# Designing a minibinder for a thioesterase strand and its neighboring helix

An exposed β-strand poses a chemical problem: its backbone offers much the same hydrogen bonds all along its length, so a partner needs side chains that suit the surrounding greasy, polar and charged groups. That was the problem for a 77-residue minibinder directed at the Tol-pal system-associated acyl-CoA thioesterase from Pseudomonadota. Nothing here was measured; every structure and outcome was predicted.

The target sequence: MTFKYSLSVYFEDTDAGGIVYYGNYLKFMERARSEWFLQQSIGMKTLMNEHQLVFVVSRTELNYLRSAKLEDVLEVSVELTELKRVSAVFKQVVTRHGEVVCEGKTKVGCVNTQSLRPAAIPPDVFKQLNQLMA

The starting binder: SLVIDIVNAVLAYLLRDPAASNGKGVLTVDIPLPGGFTLRIRVEIDSPDPNRPSSDDPVRATVFIEYLGDGDDAFDD

Computed backbone of the complex, before any changes:
């Protein structure tokens, strides 16, 4: 069962013509990843407070196929497709009524919040993520 | 956020008139960020289908967004 996050498009997401700004799909995808982590009990607040770690985006590839409009209801999928010591890759697809709007492939890196350098994903988190690999 | 605002401004410029992209459909913009990082936005625009033009459809594009430091991706293990 593929995790999906639902959202509605608001005025703040759109240009004057009611079309979602291209960059705002990054925001939708980030929120979906955050909710995916929370469902695994891997909260960003816990990771920061207990481990001094944060995931940051290092690279994303987006394929824009169709526009989304004001008051559309979108679903954003999240699949973990690669996992390494300091990084993870997610595949995410934005759909509207099952029709693909935007596809994304995003690499996140695990970073120590004090040094701002790459840091290993904690062993318990890594084990959890490894069990969730698509 | 500032990065999303930058991405939106760049994409609005590049995707409003794809013909201005020199017909090849590949453009790259490097934007310096605090901390010595560079935000690289590379846009690959699909050529319009002359048999199916539509003003309401988005320009089909692949966008690569990379945070570049002192070389390649620091997260390549």
């Amino acid at each position: 069962m593929t995790f999906k996050y639902s959202l509605s498009v608001y005025f703040e997401d759109t240009d004057a013509g009611g079309i979602v700004y291209y960059g705002n799909y990054l925001k939708f995808m980030e929120r979906a990843r955050s909710e995916w982590f929370l469902q695994q009990s891997i909260g960003m607040k816990t990771l920061m407070n207990e481990h001094q770690l944060v995931f940051v985006v290092s690279r994303t590839e987006l394929n824009y196929l169709r526009s989304a409009k004001l008051e559309d209801v979108l679903e954003v999928s999240v699949e973990l497709t690669e996992l390494k010591r300091v990084s993870a890759v997610f595949k995410q697809v934005v759909t509207r009524h099952g029709e693909v709007v935007c596809e994304g492939k995003t690499k996140v890196g695990c970073v120590n919040t004090q040094s701002l350098r790459p840091a290993a994903i904690p062993p318990d988190v890594f084990k959890q993520l490894n069990q969730l690999m698509a | 956020s500032l990065v999303i605002d930058i991405v939106n401004a760049v994409l609005a410029y590049l995707l409003r008139d794809p013909a201005a992209s020199n017909g090849k459909g590949v453009l790259t913009v490097d934007i310096p960020l605090p901390g010595g990082f560079t935000l690289r936005i590379r846009v690959e625009i699909d050529s319009p289908d002359p048999n199916r033009p539509s003003s309401d459809d988005p320009v089909r594009a692949t966008v690569f967004i990379e945070y570049l430091g002192d070389g390649d991706d620091a997260f390549d293990d």

At the start, the binder's third strand paired with the target strand from Ser58 to Tyr64, while its first helix lay against target Tyr21, Tyr22, Gly23, Leu26 and Lys27. Each mutant carried substitutions in the binder and was compared with the running best, from which it was made.

## Mutant 1

As I read the prediction, Val63 to Ile with Ile65 to Phe was a large gain for binding. The pose shifted, sliding the strand pairing by two residues. Binder Ile63 took over position 65's contacts with target Leu26 and Thr60, while Phe65 lay against target Leu26, Val57 and Ser58, pairing with the serine's backbone. Binder Phe37 also reached target Ser115 and Leu116.

The larger hydrophobic side chains plausibly suited this new alignment, though neither was tested alone. Both were carried forward in the new running best.

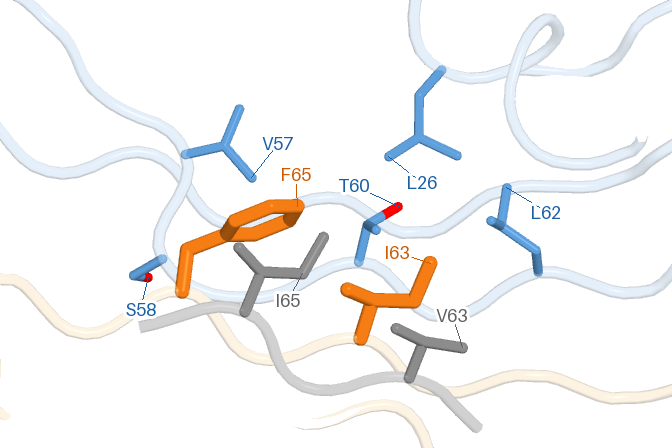
Val63 to Ile and Ile65 to Phe, with old side chains in gray laid onto the new pose, new ones in orange, and target Leu26, Val57, Ser58, Thr60 and Leu62 in blue. These views use one predicted model apiece and draw its polar contacts as dashes; the text follows the consensus of the predictions, so the two can differ.

## Mutant 2

With Ile4 to Leu and Phe64 to Ala installed, the binder was predicted to be about equivalent, and neither was kept. Leu4 added target Gly23 and Lys27 to the existing Asn24 contact, while Ala64 largely let go of target Arg59. The ring at binder position 64 seemed dispensable.

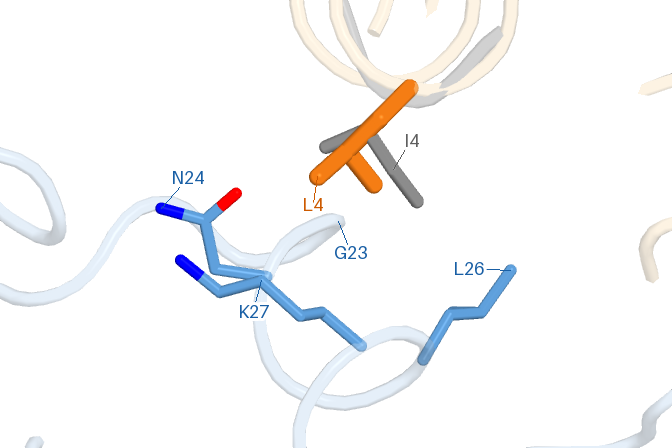
Ile4 to Leu beside target Gly23, Asn24, Leu26 and Lys27.

## Mutant 3

The variant with Asp17 to Asn and Phe65 to Ile was expected to bind far less tightly than the running best. Binder position 17 had no lasting contact either way. Ile65 paired with target Thr60 instead of Ser58 and lost target Val57, suggesting that the ring had helped hold the strand's alignment.

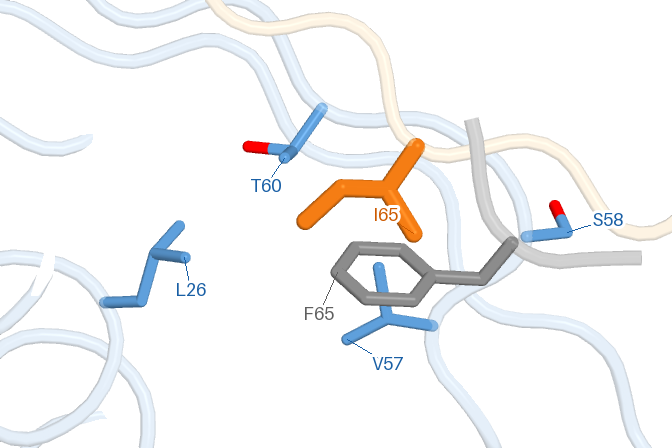
Phe65 to Ile with target Leu26, Val57, Ser58 and Thr60.

## Mutant 4

Here Ala61 to Gly with Asp77 to Ser lowered predicted binding. Gly61 kept the backbone hydrogen bond to target Leu62, and position 77 only grazed the target before and after. Glycine's flexibility may have loosened the binder strand, whose Tyr67 lost target Leu116.

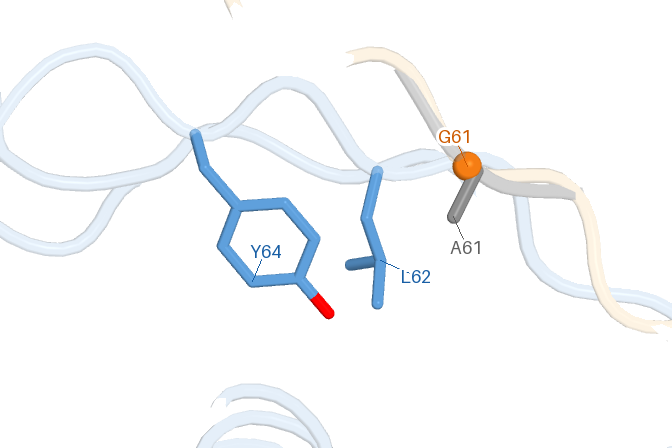
Ala61 to Gly near target Leu62 and Tyr64.

## Mutant 5

Once Phe37 to Leu and Ala61 to Gly were introduced, the modelled interaction weakened greatly. The smaller Leu37 retained target Leu116 but lost Ser115, while Gly61 again paired with target Leu62. Glycine had now appeared in two losses, and reduced packing at binder position 37 may have deepened this one.

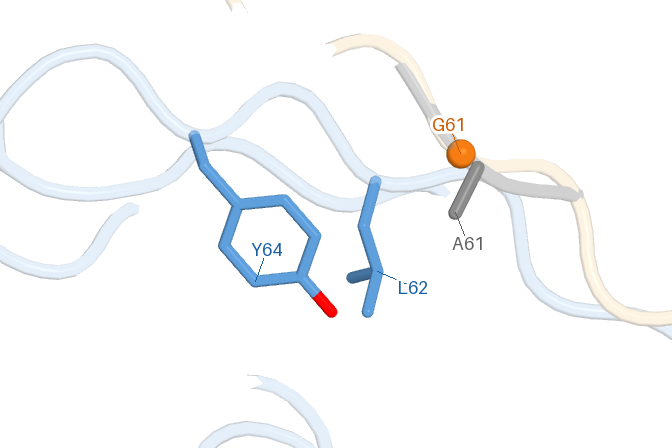
Ala61 to Gly alongside target Leu62 and Tyr64.

## Mutant 6

To my eye, Leu11 to Ser with Phe65 to Gln was a predicted loss for binding. Ser11 still touched target Tyr22. The pose shifted, and Gln65 paired with target Thr60 without the ring's former packing. Both substitutions put polar groups where hydrophobic ones had been, so either could have contributed.

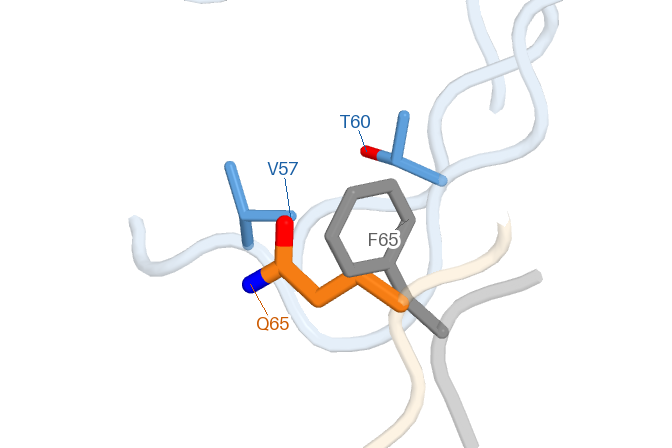
Phe65 to Gln near target Val57 and Thr60, with the old binder overlaid on the new pose.

## Mutant 7

With Asn8 to Gln and Phe37 to Tyr in place, the binder was computed to be roughly as good. Gln8 lost the hydrogen bond to target Asn24 but bonded to the backbone of target Tyr22 as well as Gly23. Tyr37 kept target Leu116 and traded packing against Ser115 for a hydrogen bond. Preserving an amide and a ring apparently sufficed, but the running best stayed.

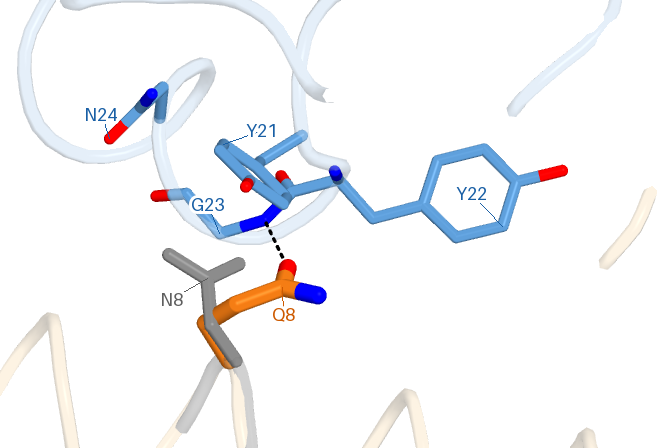
Asn8 to Gln with target Tyr21, Tyr22, Gly23 and Asn24.

## Mutant 8

The variant with Phe64 to Ala and Tyr67 to Trp was predicted to bind much less tightly than the running best. Binder Tyr67 had rested against target Val56 and Leu116; tryptophan merely brushed Val56. Ala64 again withdrew from target Arg59, but that had been tolerated in mutant 2, making a poor fit of the bulky indole the likelier cause.

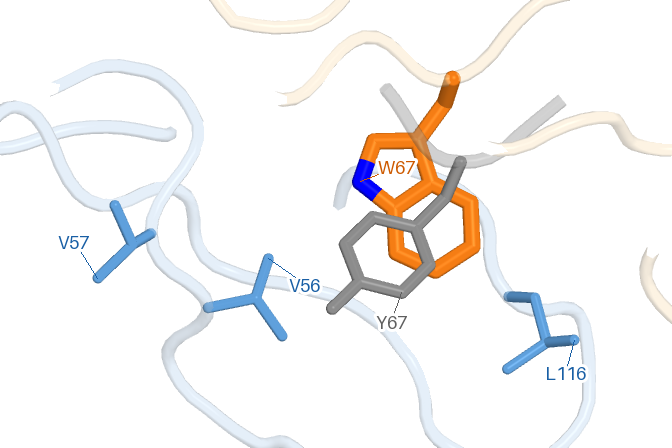
Tyr67 to Trp beside target Val56, Val57 and Leu116.

## Mutant 9

Here Phe64 to Leu with Phe65 to Ile sharply lowered computed binding. Leu64 maintained contact with target Arg59, but the pose shifted and Ile65 moved from target Ser58 to Thr60. Binder Asn8 also lost its hydrogen bond to target Asn24. The resemblance to mutant 3 pointed toward position 65.

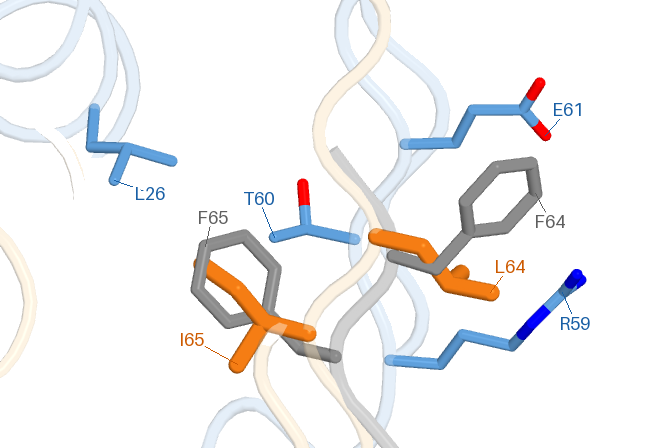
Phe64 to Leu and Phe65 to Ile, overlaid in the new pose, with target Leu26, Arg59, Thr60 and Glu61.

## Mutant 10

Once Leu15 to Arg and Thr62 to Ile were introduced, the predicted interaction became far weaker. Arg15 still met target Tyr22, and Ile62 kept target Glu61 but lost Arg59. Binder Phe37, Phe65 and Tyr67 each lost some packing, which a new salt bridge from binder Arg60 to target Glu61 apparently could not offset. Neither substitution could be singled out.

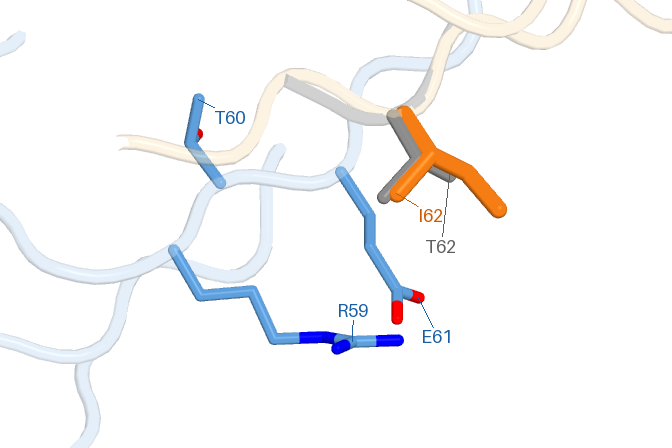
Thr62 to Ile near target Arg59, Thr60 and Glu61.

## Mutant 11

As I saw it, Phe65 to Tyr with Phe75 to Pro was a non-event for predicted binding, and neither was retained. Tyr65 lost target Leu26 but preserved the Val57 contact and Ser58 pairing, so another aromatic ring seemed acceptable. Pro75 gave up target Pro118 at no evident cost.

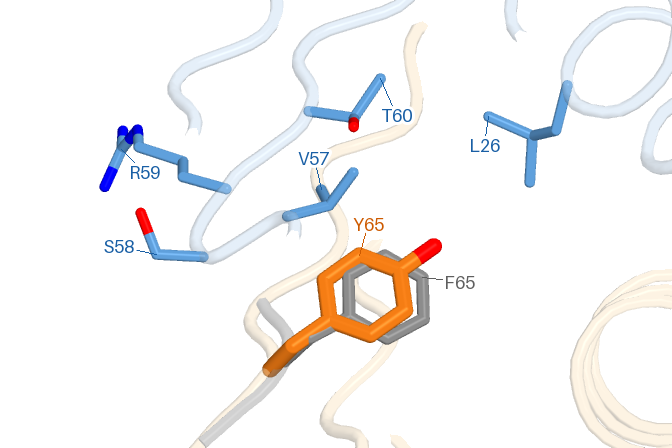
Phe65 to Tyr with target Leu26 and Val57 through Thr60.

## Mutant 12

With Ile63 to Glu and Phe65 to Ile installed, the binder was predicted to be far inferior. Both positions lost their packing and their backbone hydrogen bonds, to target Thr60 and Ser58 respectively. A carboxylate probably suited the greasy surface of target Leu26 poorly, although Ile65 had accompanied large losses without it.

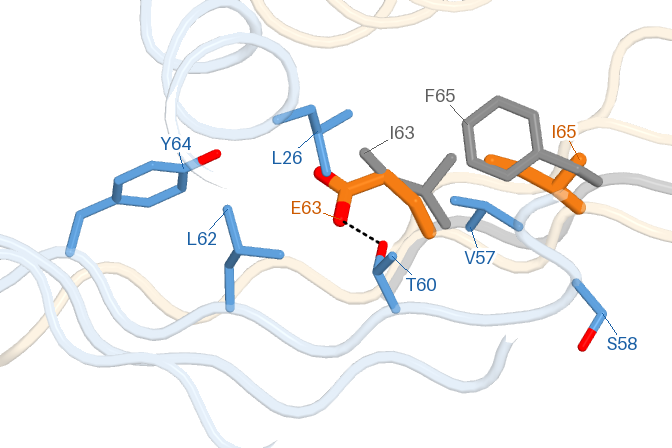
Ile63 to Glu and Phe65 to Ile with target Leu26, Val57, Ser58, Thr60, Leu62 and Tyr64.

## Mutant 13

The variant with Asp76 to Ala and Asp77 to Asn was expected to bind about as well as the running best, which it did not replace. Binder Asp76 had no stable contact, Asp77 only skimmed target Ser87 and Lys107, and neither replacement engaged the target. These terminal charges seemed to contribute little.

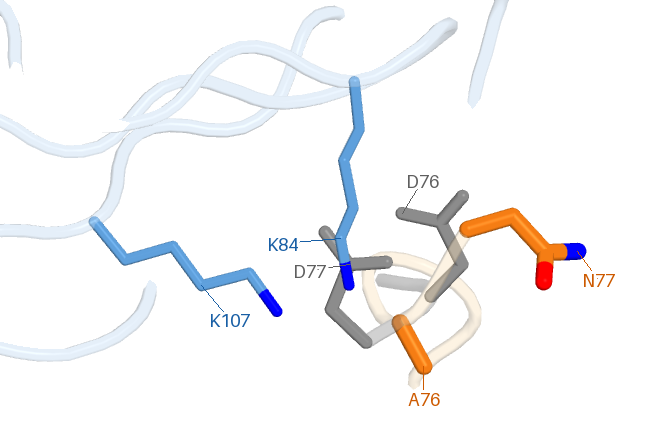
Asp76 to Ala and Asp77 to Asn, overlaid in the new pose, near target Lys84 and Lys107.

## Mutant 14

Here Ala61 to Ile with Phe64 to Glu kept modelled binding about steady, and neither was carried forward. Ile61 added packing against target Tyr22 and Tyr64, and Glu64 added a salt bridge to target Arg59. Binder Thr62 and Phe65 lost some packing, but the contacts did not clearly explain the lack of gain.

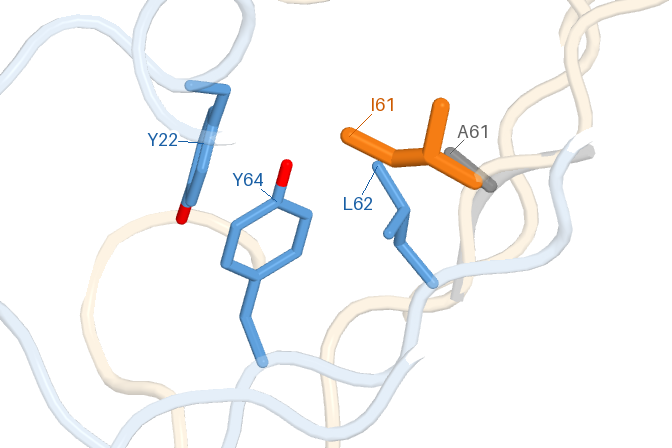
Ala61 to Ile among target Tyr22, Leu62 and Tyr64.

## Mutant 15

Once Phe65 to Ile and Asp76 to Ala were introduced, the computed interaction weakened. Ala76 only grazed target Val86. This time Ile65 held on to target Val57 and the Ser58 pairing, yet both it and binder Ile63 lost target Leu26. Slippage therefore could not explain every loss with isoleucine; the ring probably supported the surrounding packing too.

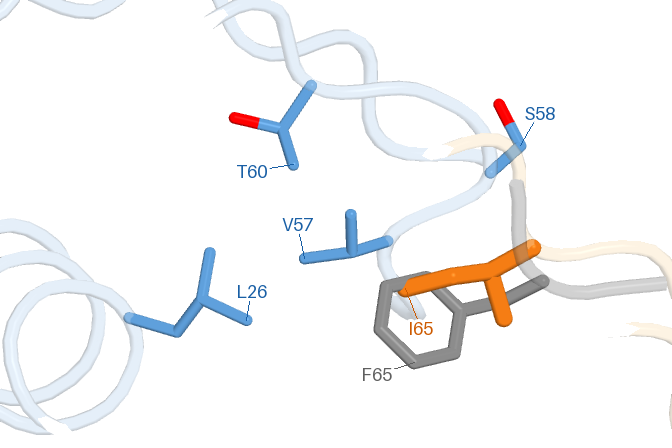
Phe65 to Ile beside target Leu26, Val57, Ser58 and Thr60.

## Mutant 16

On my reading, Ser54 to Asp with Phe64 to Asp was a predicted gain for binding, and this mutant became the running best. Asp64 kept the contact with target Arg59 and added a salt bridge, while binder position 54 still had no lasting contact. Binder Ile4 gained target Leu26, and binder Pro58 gained target Asn63.

Charge pairing plausibly helped, but glutamate had also bridged to that arginine in mutant 14 without benefit. Aspartate's shorter reach, or the accompanying substitution in either mutant, might have made the difference.

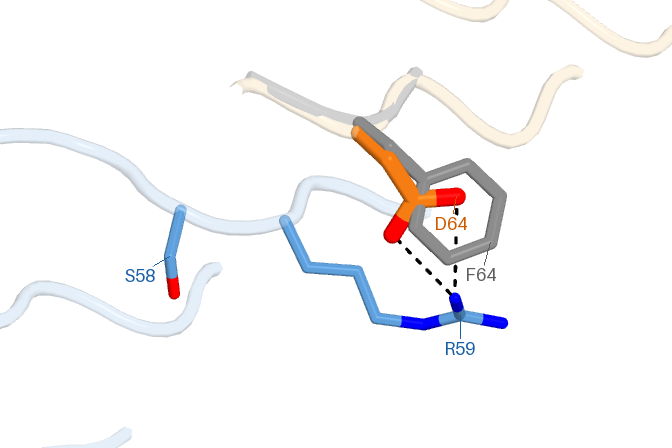
Phe64 to Asp with target Ser58 and Arg59.

## Mutant 17

With Gly25 to Ile and Asp77 to Asn installed, the binder was predicted to be much poorer. Neither position engaged the target before or after, and although binder Val59 lost target Tyr22, the contacts explained little. Since Asn77 had been tolerated in mutant 13, I suspected that replacing the glycine strained the binder's own fold.

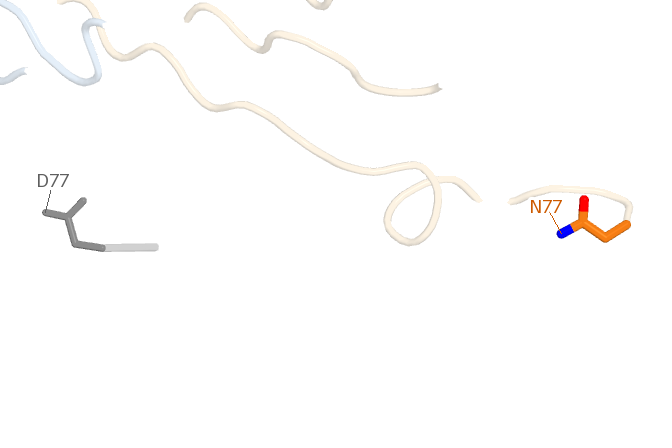
Asp77 to Asn, overlaid in the new pose, with no target residue close enough to be drawn.

## What this target wanted

The overall best was mutant 16, predicted to bind far better than the start. It carried Ser54 to Asp, Val63 to Ile, Phe64 to Asp and Ile65 to Phe.

The final binder: SLVIDIVNAVLAYLLRDPAASNGKGVLTVDIPLPGGFTLRIRVEIDSPDPNRPDSDDPVRATIDFEYLGDGDDAFDD

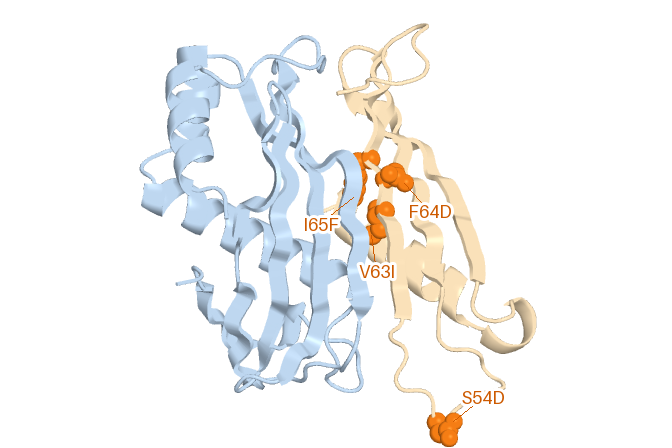
The final complex, with the target in pale blue, the binder in pale orange and side chains that differ from the start as orange spheres.

The predictions favored a binder strand whose positions 59, 61, 63 and 65 paired with the backbone of target Tyr64, Leu62, Thr60 and Ser58. Along it, they favored hydrophobic isoleucine at 63 against target Leu26, phenylalanine or tyrosine at 65 against target Val57, and tyrosine at 67 against target Val56 and Leu116. Binder position 64 was more permissive, with aspartate facing target Arg59 in the best design.

Around that strand, the favored binder offered an amide at 8 to the backbone of target Gly23, leucines at 11 and 15 to target Tyr22, and an aromatic ring at 37 to target Ser115 and Leu116. Its tail appeared to matter little.

The predictions most consistently disfavored losing the ring at binder position 65. Because substitutions came in pairs, the other warnings were more tentative: glycine at 61, a charge at 63, tryptophan at 67, and isoleucine in place of the binder's Gly25.